# Side-chain swaps in a nanobody against a Psychrobacter glutaredoxin family protein

The target is a glutaredoxin family protein from Psychrobacter.

Target sequence: MHNDNSIKTLRNRVVAARPDLGNIENIDQWWLLGTTGCHLCDVATQLLTQFQAVQPITYQYVDIADFDESLMMEFATSIPVLLTKTQRLDYPFSVMDLQQLLAS

Starting nanobody, numbered sequentially along the chain: QVQLVETGGGLVQPGGSLKLSCAASGSLSGFNFIGWYRQAPGKQRELVATMRRNGRARSEDSVKGRFTISRDNAKNTVYLQMNSLKPEDTAVYYCNAIRYSEERDTYWGQGTQVTVSS

Structure prediction before any mutation:
């Protein structure tokens, strides 16, 4: 698990590429980082949609193709990646991992 | 499994040019991201240029205007054209390719040395 300063820096880089994610309606959402044509990203989306049906979370899909090349390639080796205000979770992750993420 | 092999490195004078090749043992057409990285002694590996699946190519600011990534689909080969070479370009250059199938497939070549010195 990455430390809080590392996550804050990473989130700032994401917002620089996608300023809308810094808005009040988006900043507290979970961000699922992925890209088009990523089967594992589709599996992760399905898991989050199922989790959202029974737990009080919201998430937004964030396409890393919207990032600058350096940031895009940093995530390209790790997506799907779930990024929250304070934590990062790299796939694979389970319902148990999502429950722990929600409780923190 | 795909293997990547870089060739074309060597010793070159400042201001010179080199063209690196990254030959793949299989088709590159399905890869989402292809990149060139370099690593100088004692430094972290850094991104130099990228190519996306749709053919969009970009070079990083440190080499913009001097290095160009390209691809030949018929030969399953990616290139890095390096012009106006400087001593700070001295590094081992690596080819990287990433594909998302049922798993995340990441491939790296073993690298080719580029030395820019008089």
């Amino acid at each position: 698990m990455h430390n809080d300063n590392s996550i804050k820096t990473l989130r700032n880089r994401v917002v620089a590429a996608r300023p809308d994610l810094g808005n009040i309606e988006n900043i507290d959402q979970w961000w699922l980082l992925g890209t088009t044509g990523c089967h594992l990203c589709d599996v992760a989306t399905q898991l989050l949609t199922q989790f959202q049906a029974v737990q009080p979370i919201t998430y937004q899909y964030v396409d890393i193709a919207d990032f600058d090349e350096s940031l895009m390639m940093e995530f390209a080796t790790s997506i799907p990646v779930l990024l929250t205000k304070t934590q990062r979770l790299d796939y694979p992750f389970s319902v148990m991992d999502l429950q722990q993420l929600l409780a923190s | 499994q795909v293997q990547l092999v870089e060739t074309g490195g060597g010793l070159v004078q400042p201001g010179g040019s080199l063209k690196l090749s990254c030959a793949a043992s299989g088709s590159l057409s399905g890869f989402n991201f292809i990149g060139w990285y370099r690593q100088a002694p004692g430094k972290q590996r850094e991104l130099v240029a990228t190519m996306r699946r749709n053919g969009r190519a970009r070079s990083e600011d440190s080499v913009k205007g001097r290095f160009t990534i390209s691809r030949d689909n018929a030969k399953n080969t990616v290139y890095l054209q390096m012009n106006s070479l400087k001593p700070e370009d001295t590094a081992v250059y690596y080819c990287n390719a990433i594909r998302y199938s049922e798993e995340r497939d990441t491939y790296w070549g073993q690298g080719t040395q580029v030395t820019v010195s008089s």

Every structure and binding effect described here is a computational prediction, not a measurement.

## Round 1

The binder swaps Y100W, E102Y and E103G are together predicted to be strongly damaging. In the starting CDR3 loop, Y100 rests against target T35, C38 and I79 and hydrogen-bonds to the backbone of A76. Binder E102 grazes target H39 and L40, and binder E103 grazes L40. The variant cannot be placed reliably on the target, so no single swap can be blamed, and the starting design remains the running best.

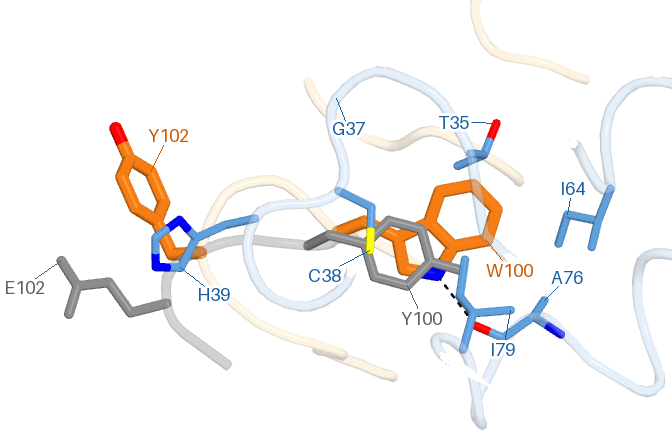
Binder Y100W and E102Y near target T35, C38, H39 and I79, with old side chains gray, new ones orange and target residues blue. Dashes in these pictures mark polar contacts in a single prediction; only those that persist from model to model count as bonds in the text.

## Round 2

Combining T50I, Y100F and R104D is also predicted to be severely damaging. Binder T50 in CDR2 lies against target E69 and M73, while binder R104 hydrogen-bonds to the target backbone at T77, S78 and I79. The variant has no dependable binding mode. Aspartate cannot donate hydrogen bonds as arginine does, which is a plausible cause, although the larger residue at 50 and the lost hydroxyl at 100 may contribute.

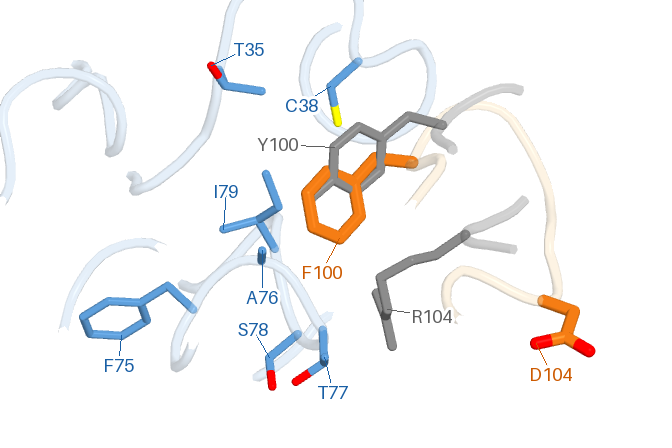
Binder Y100F and R104D, overlaid on the earlier design's pose, near target C38 and A76 to I79.

## Round 3

For I98Y with E103I, the predicted effect is highly damaging. Binder I98 contacts target A76, and the variant's placement is uncertain. A tyrosine ring may be too large for that space, or a branched hydrophobic residue at 103 may disturb CDR3.

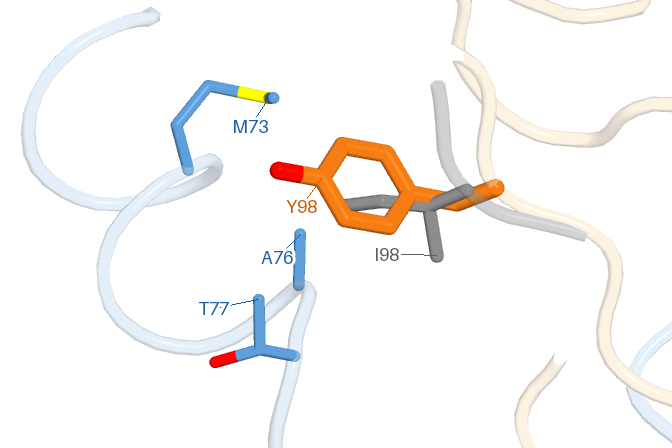
Binder I98Y beside target M73, A76 and T77.

## Round 4

Y100S and E103L are predicted to be strongly damaging, and no reliable complex emerges. Serine probably cannot cover the surface that the binder's tyrosine ring occupies on target T35, C38 and I79. Binder E103 is replaced again, however, and may matter more than its faint contact suggests.

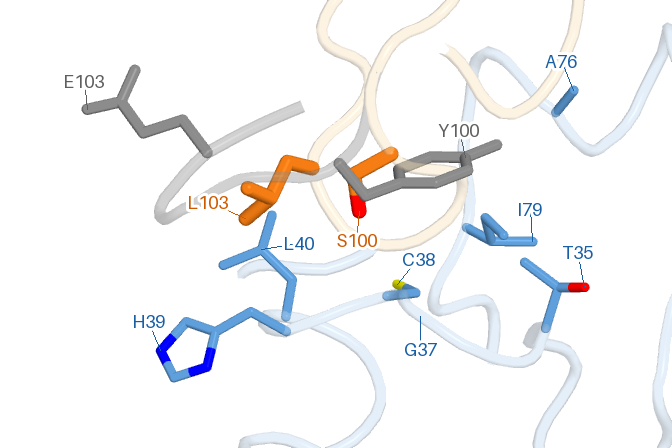
Binder Y100S and E103L, superimposed on the earlier pose, near target T35, C38, L40 and I79.

## Round 5

Swapping in R52M, R58H and E102I is predicted to be very damaging. Binder R52 in CDR2 forms a salt bridge with target E69, hydrogen-bonds to the backbone of A65 and lies against A65 and M72. Binder R58 also contacts target E69. Methionine offers neither a charge nor a hydrogen-bond donor, which could explain why the variant finds no settled position, but its effect is not isolated.

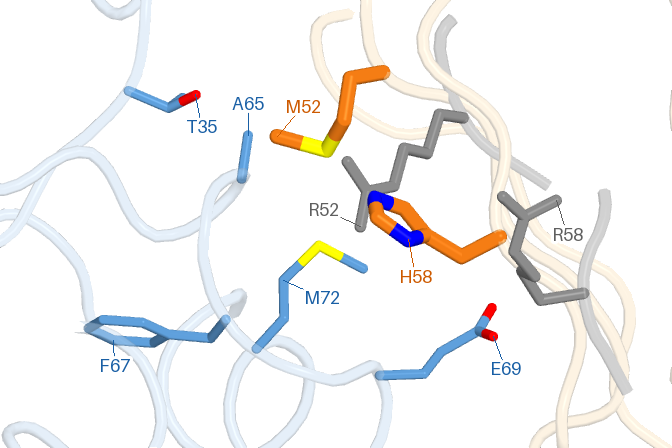
Binder R52M and R58H with target A65, F67, E69 and M72.

## Round 6

E102Y with T106V is predicted to be advantageous, and both swaps enter the running best. Binder Y102 rests against target H39, which the glutamate only skimmed, and binder V106 makes firmer contact with target T77 than the threonine did. A ring suits a histidine neighbor, and valine trades a hydroxyl for a methyl without changing shape. Either CDR3 contact could account for the gain.

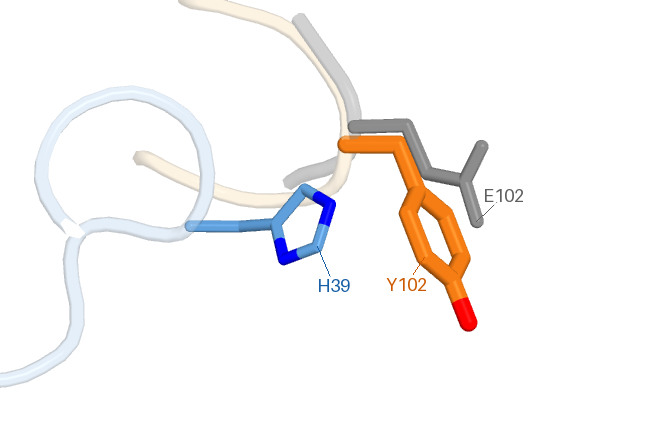
Binder E102Y next to target H39.

## Round 7

G35V and I98P are predicted to be severely damaging relative to the new running best. Binder G35 lies just within reach of target M73, and binder I98 now contacts target A76 and T77. The variant has no trustworthy placement. Valine may crowd a site that had no side chain, while proline may distort the base of CDR3.

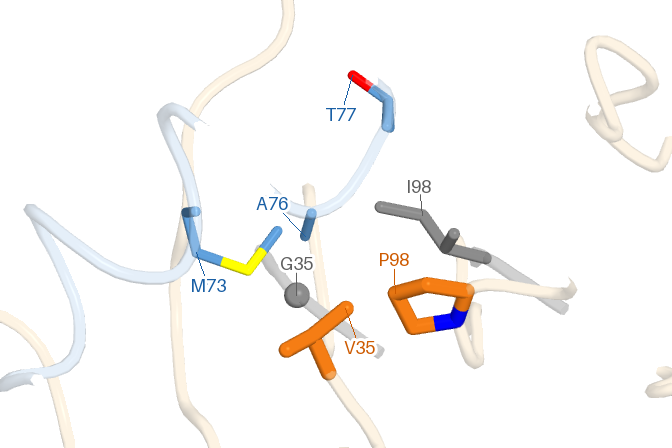
Binder I98P and G35V near target M73, A76 and T77.

## Round 8

The pair Y100E and R104S is predicted to be highly damaging. It removes both the ring lying on target T35, C38, A76 and I79 and the arginine bonding to the target backbone from T77 to I79. Smaller polar side chains probably replace neither function, and the modelled complex is unreliable.

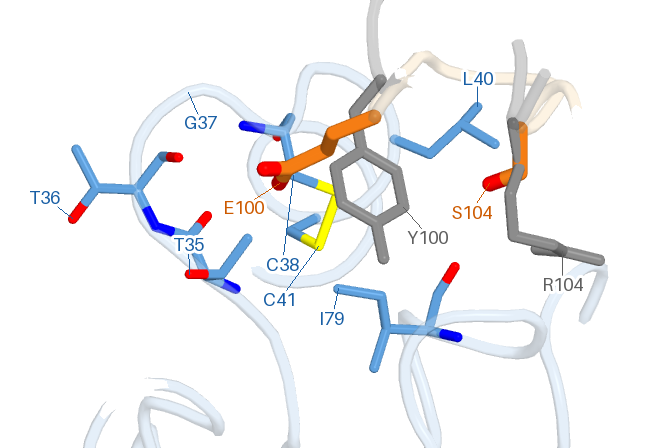
Binder R104S and Y100E, laid over the earlier pose, near target T35, C38, L40 and I79.

## Round 9

Together, R56G, S101T and R104S are predicted to be strongly damaging. In the running best, binder R56 forms a salt bridge with target E69, whereas binder S101 only brushes target H39 and L40. The variant's orientation is unresolved. R104S recurs from round 8, which suggests that this arginine matters, but losing the charge at 56 is another candidate.

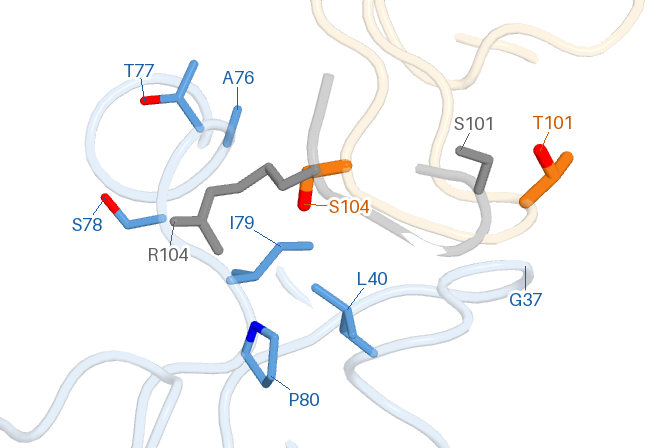
Binder R104S and S101T with target G37, L40 and A76 to P80.

## Round 10

The prediction for F33I with R58W is advantageous, and both are carried forward. In CDR1, binder F33 contacted target I64, M72, M73 and A76, while I33 keeps only the two methionines. Binder W58 lies against target E69 as the arginine did, and binder T50 loses its contact with that glutamate. These contacts do not readily explain the gain. Isoleucine may fit the flexible methionines better, or tryptophan may cover the glutamate's carbon chain more fully.

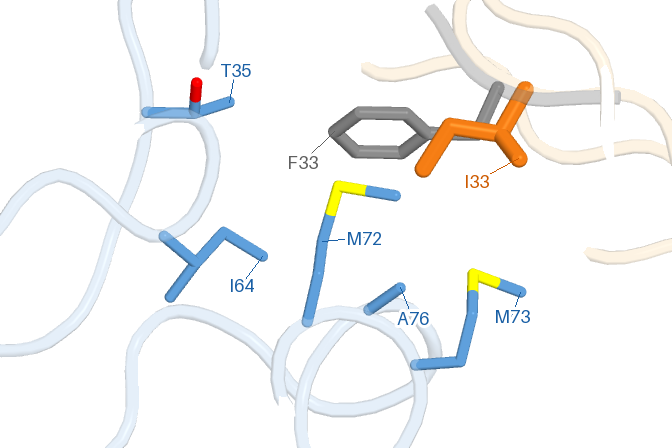
Binder F33I among target I64, M72, M73 and A76.

## Round 11

Y102K and D105E are predicted to be tolerated, with essentially no change, and the running best stays as it is. Binder K102 only grazes target H39 and L40, giving up the tyrosine's closer contact with H39. Neither acid at binder position 105 holds a steady target contact. The ring at 102 therefore appears dispensable.

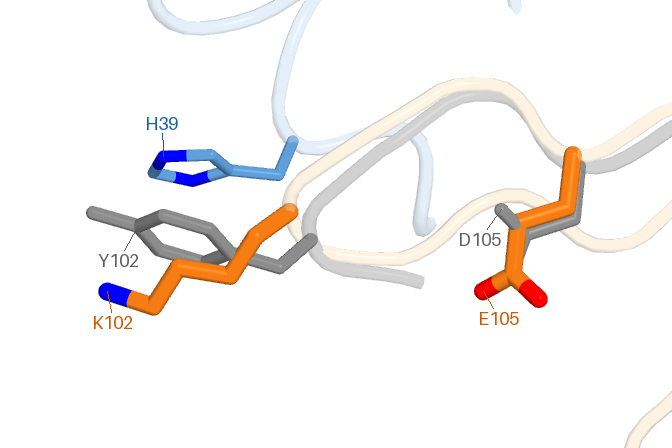
Binder Y102K and D105E, shown with target H39.

## Round 12

Introducing I33E and Y102Q is predicted to be severely damaging, with no dependable complex. Binder I33 sits on target M72 and M73, where a glutamate would probably shed water without gaining a charged partner. Since position 102 has already tolerated losing its ring, I33E is the likelier cause.

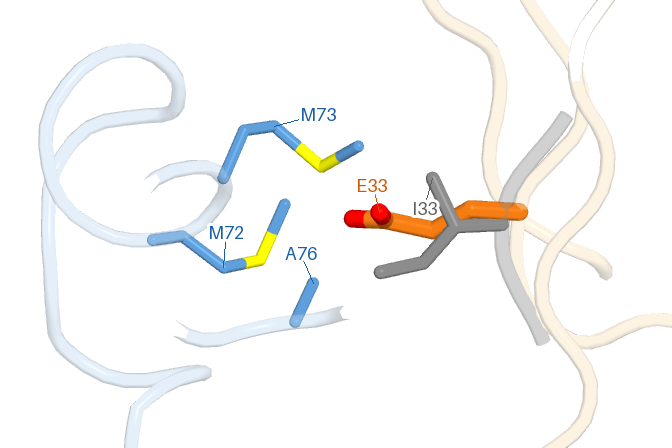
Binder I33E, overlaid on the earlier pose, beside target M72, M73 and A76.

## Round 13

R56K with W58Y is predicted to be damaging. Binder K56 keeps the salt bridge to target E69, and binder Y58 still rests on that residue. A backbone hydrogen bond even appears between binder S101 and target H39. The contacts leave the loss unexplained, though the broader arginine and tryptophan groups may enclose the glutamate better.

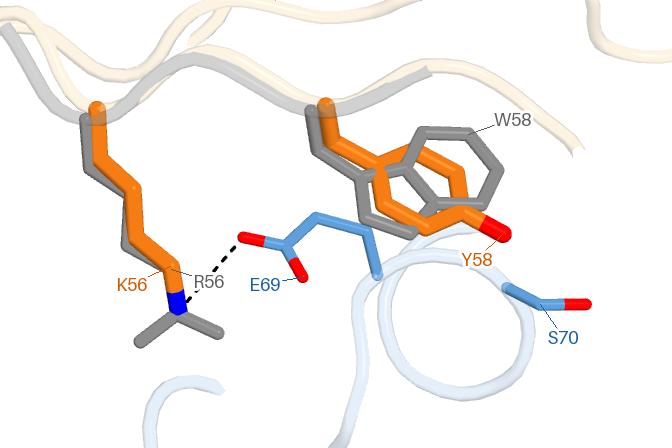
Binder W58Y and R56K near target E69 and S70.

## Round 14

L28I, Y100W and Y102K are predicted to be tolerated but neutral, and are not kept. Binder position 28 has no steady target contact either way, and K102 again loosens the contact with target H39. Binder W100 preserves the tyrosine's interactions, adds packing with target I64 and A76, and forms a backbone hydrogen bond with target H39. Binder R104 gains a hydrogen bond to the backbone of target Y91.

The extra contacts bring no net benefit, but tryptophan evidently fits here. With E102Y also accepted in round 6, suspicion for round 1 shifts toward E103G, although the surrounding sequences differ.

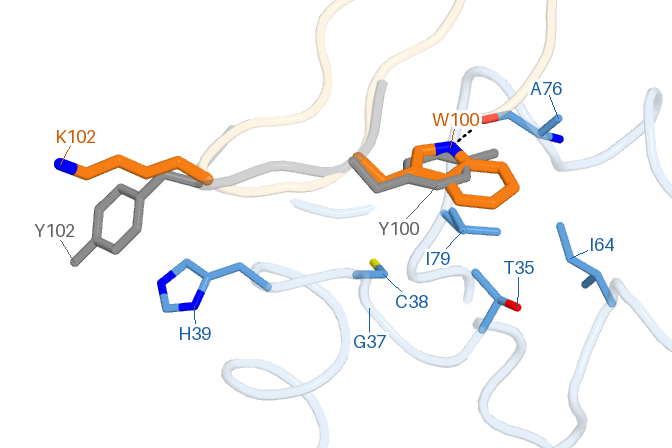
Binder Y100W and Y102K with target T35, C38, H39, I64, A76 and I79.

## Round 15

A strongly damaging effect is predicted for I33R with Y100R, and the variant cannot be positioned with confidence. Both swaps put charge on largely nonpolar target surfaces: M72 and M73 opposite binder position 33, and T35, C38 and I79 opposite position 100. Variants with either sign of charge at these positions have now fared badly, suggesting a preference for uncharged packing.

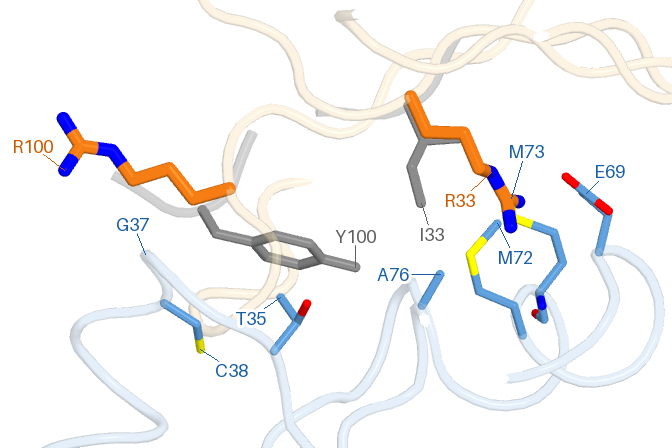
Binder Y100R and I33R, superimposed on the earlier pose, near target T35, C38, M72 and M73.

## Round 16

I33E and V106H are predicted to be highly damaging, again without a reliable binding mode. As in round 12, an acid replaces the binder isoleucine facing target M72 and M73, which strengthens the case against charge there. Histidine may also fit target T77 less well than valine.

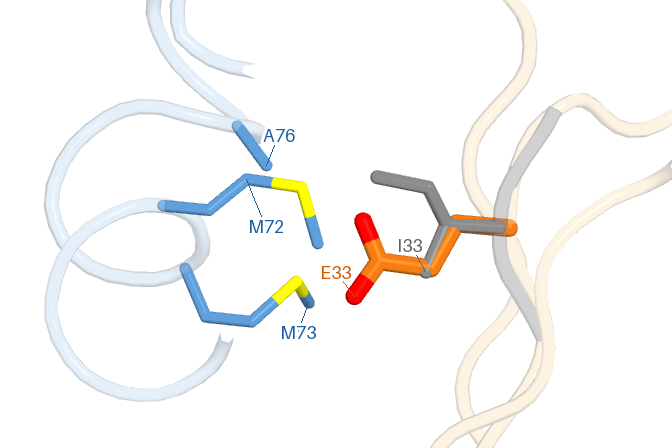
Binder I33E, laid over the earlier pose, with target M72, M73 and A76.

## Round 17

R53K, S101G and Y102K are predicted to be advantageous, and all three join the running best. Where binder S101 only skimmed target H39, G101 forms a backbone-to-backbone hydrogen bond with it. Binder position 53 has no steady target contact before or after, and K102 trades packing on target H39 for light contact with H39 and L40. Y102K appeared in two neutral variants, so glycine's backbone freedom is a plausible source of the gain, though it is not tested alone.

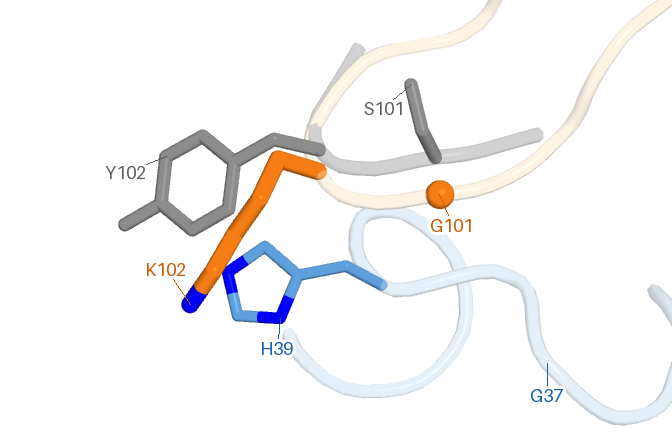
Binder S101G and Y102K beside target G37 and H39.

## Round 18

I98V with V106N is predicted to be strongly damaging, and neither is kept. One carbon shorter than isoleucine, binder V98 scarcely reaches target A76 and T77. Binder N106 still contacts target T77, but with a polar amide. Both swaps may weaken the nonpolar cover over this target loop.

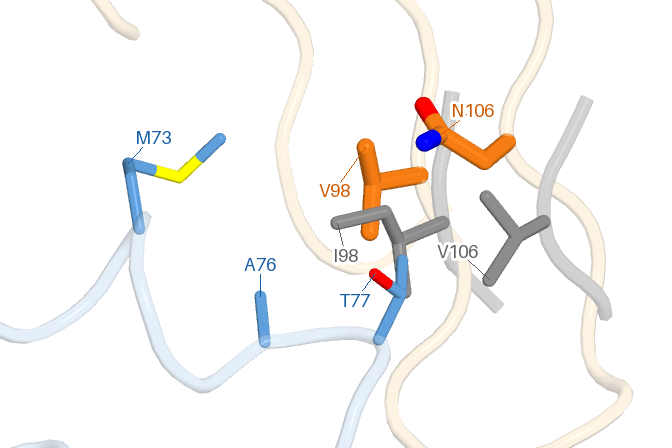
Binder I98V and V106N near target M73, A76 and T77.

## The overall best design

The best design comes from round 17 and carries F33I, R53K, R58W, S101G, E102K and T106V relative to the start. It is predicted to be far better than the starting nanobody, and its interface is modelled with confidence.

Final sequence: QVQLVETGGGLVQPGGSLKLSCAASGSLSGFNIIGWYRQAPGKQRELVATMRKNGRAWSEDSVKGRFTISRDNAKNTVYLQMNSLKPEDTAVYYCNAIRYGKERDVYWGQGTQVTVSS

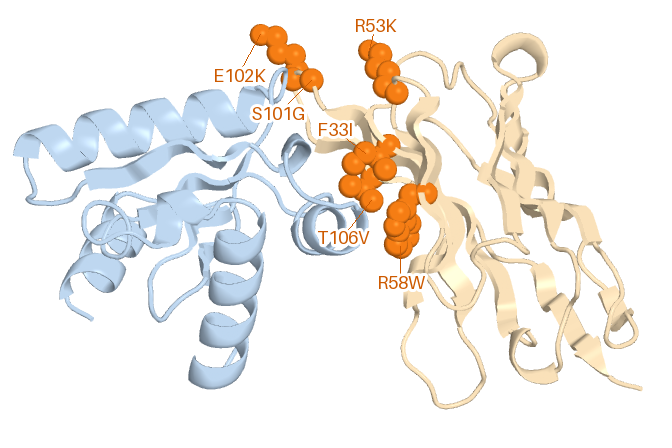
The final complex, with the target pale blue, the binder pale orange and side chains that differ from the start as orange spheres.

## What the predictions favor

On the target helix bearing E69, M72 and M73, the predictions favor hydrophobic packing beside positive charge. Binder I33 covers the methionines, with binder L47 and T50 also on M73. Binder R52 and R56 form salt bridges with target E69, binder W58 lies against it, and R52 also hydrogen-bonds to the target backbone at A65 and F67.

Along the target's loops, they favor aliphatic binder residues, with I98 on target A76 and T77 and V106 on T77, plus binder R104 bonding to the backbone from T77 to I79. Binder position 100 suits a large aromatic, tyrosine or tryptophan, over target T35, C38 and I79. Glycine at binder position 101 accommodates a backbone hydrogen bond to target H39, while position 102 accepts tyrosine or lysine.

Because the swaps come in groups, individual liabilities are inferred. The predictions argue against charge at binder positions 33 and 100, against changing the size or shape of I98, and against replacing R52, R56 or R104. Binder E103 is also best retained: despite its slight contact, every variant lacking it is predicted to bind much less well.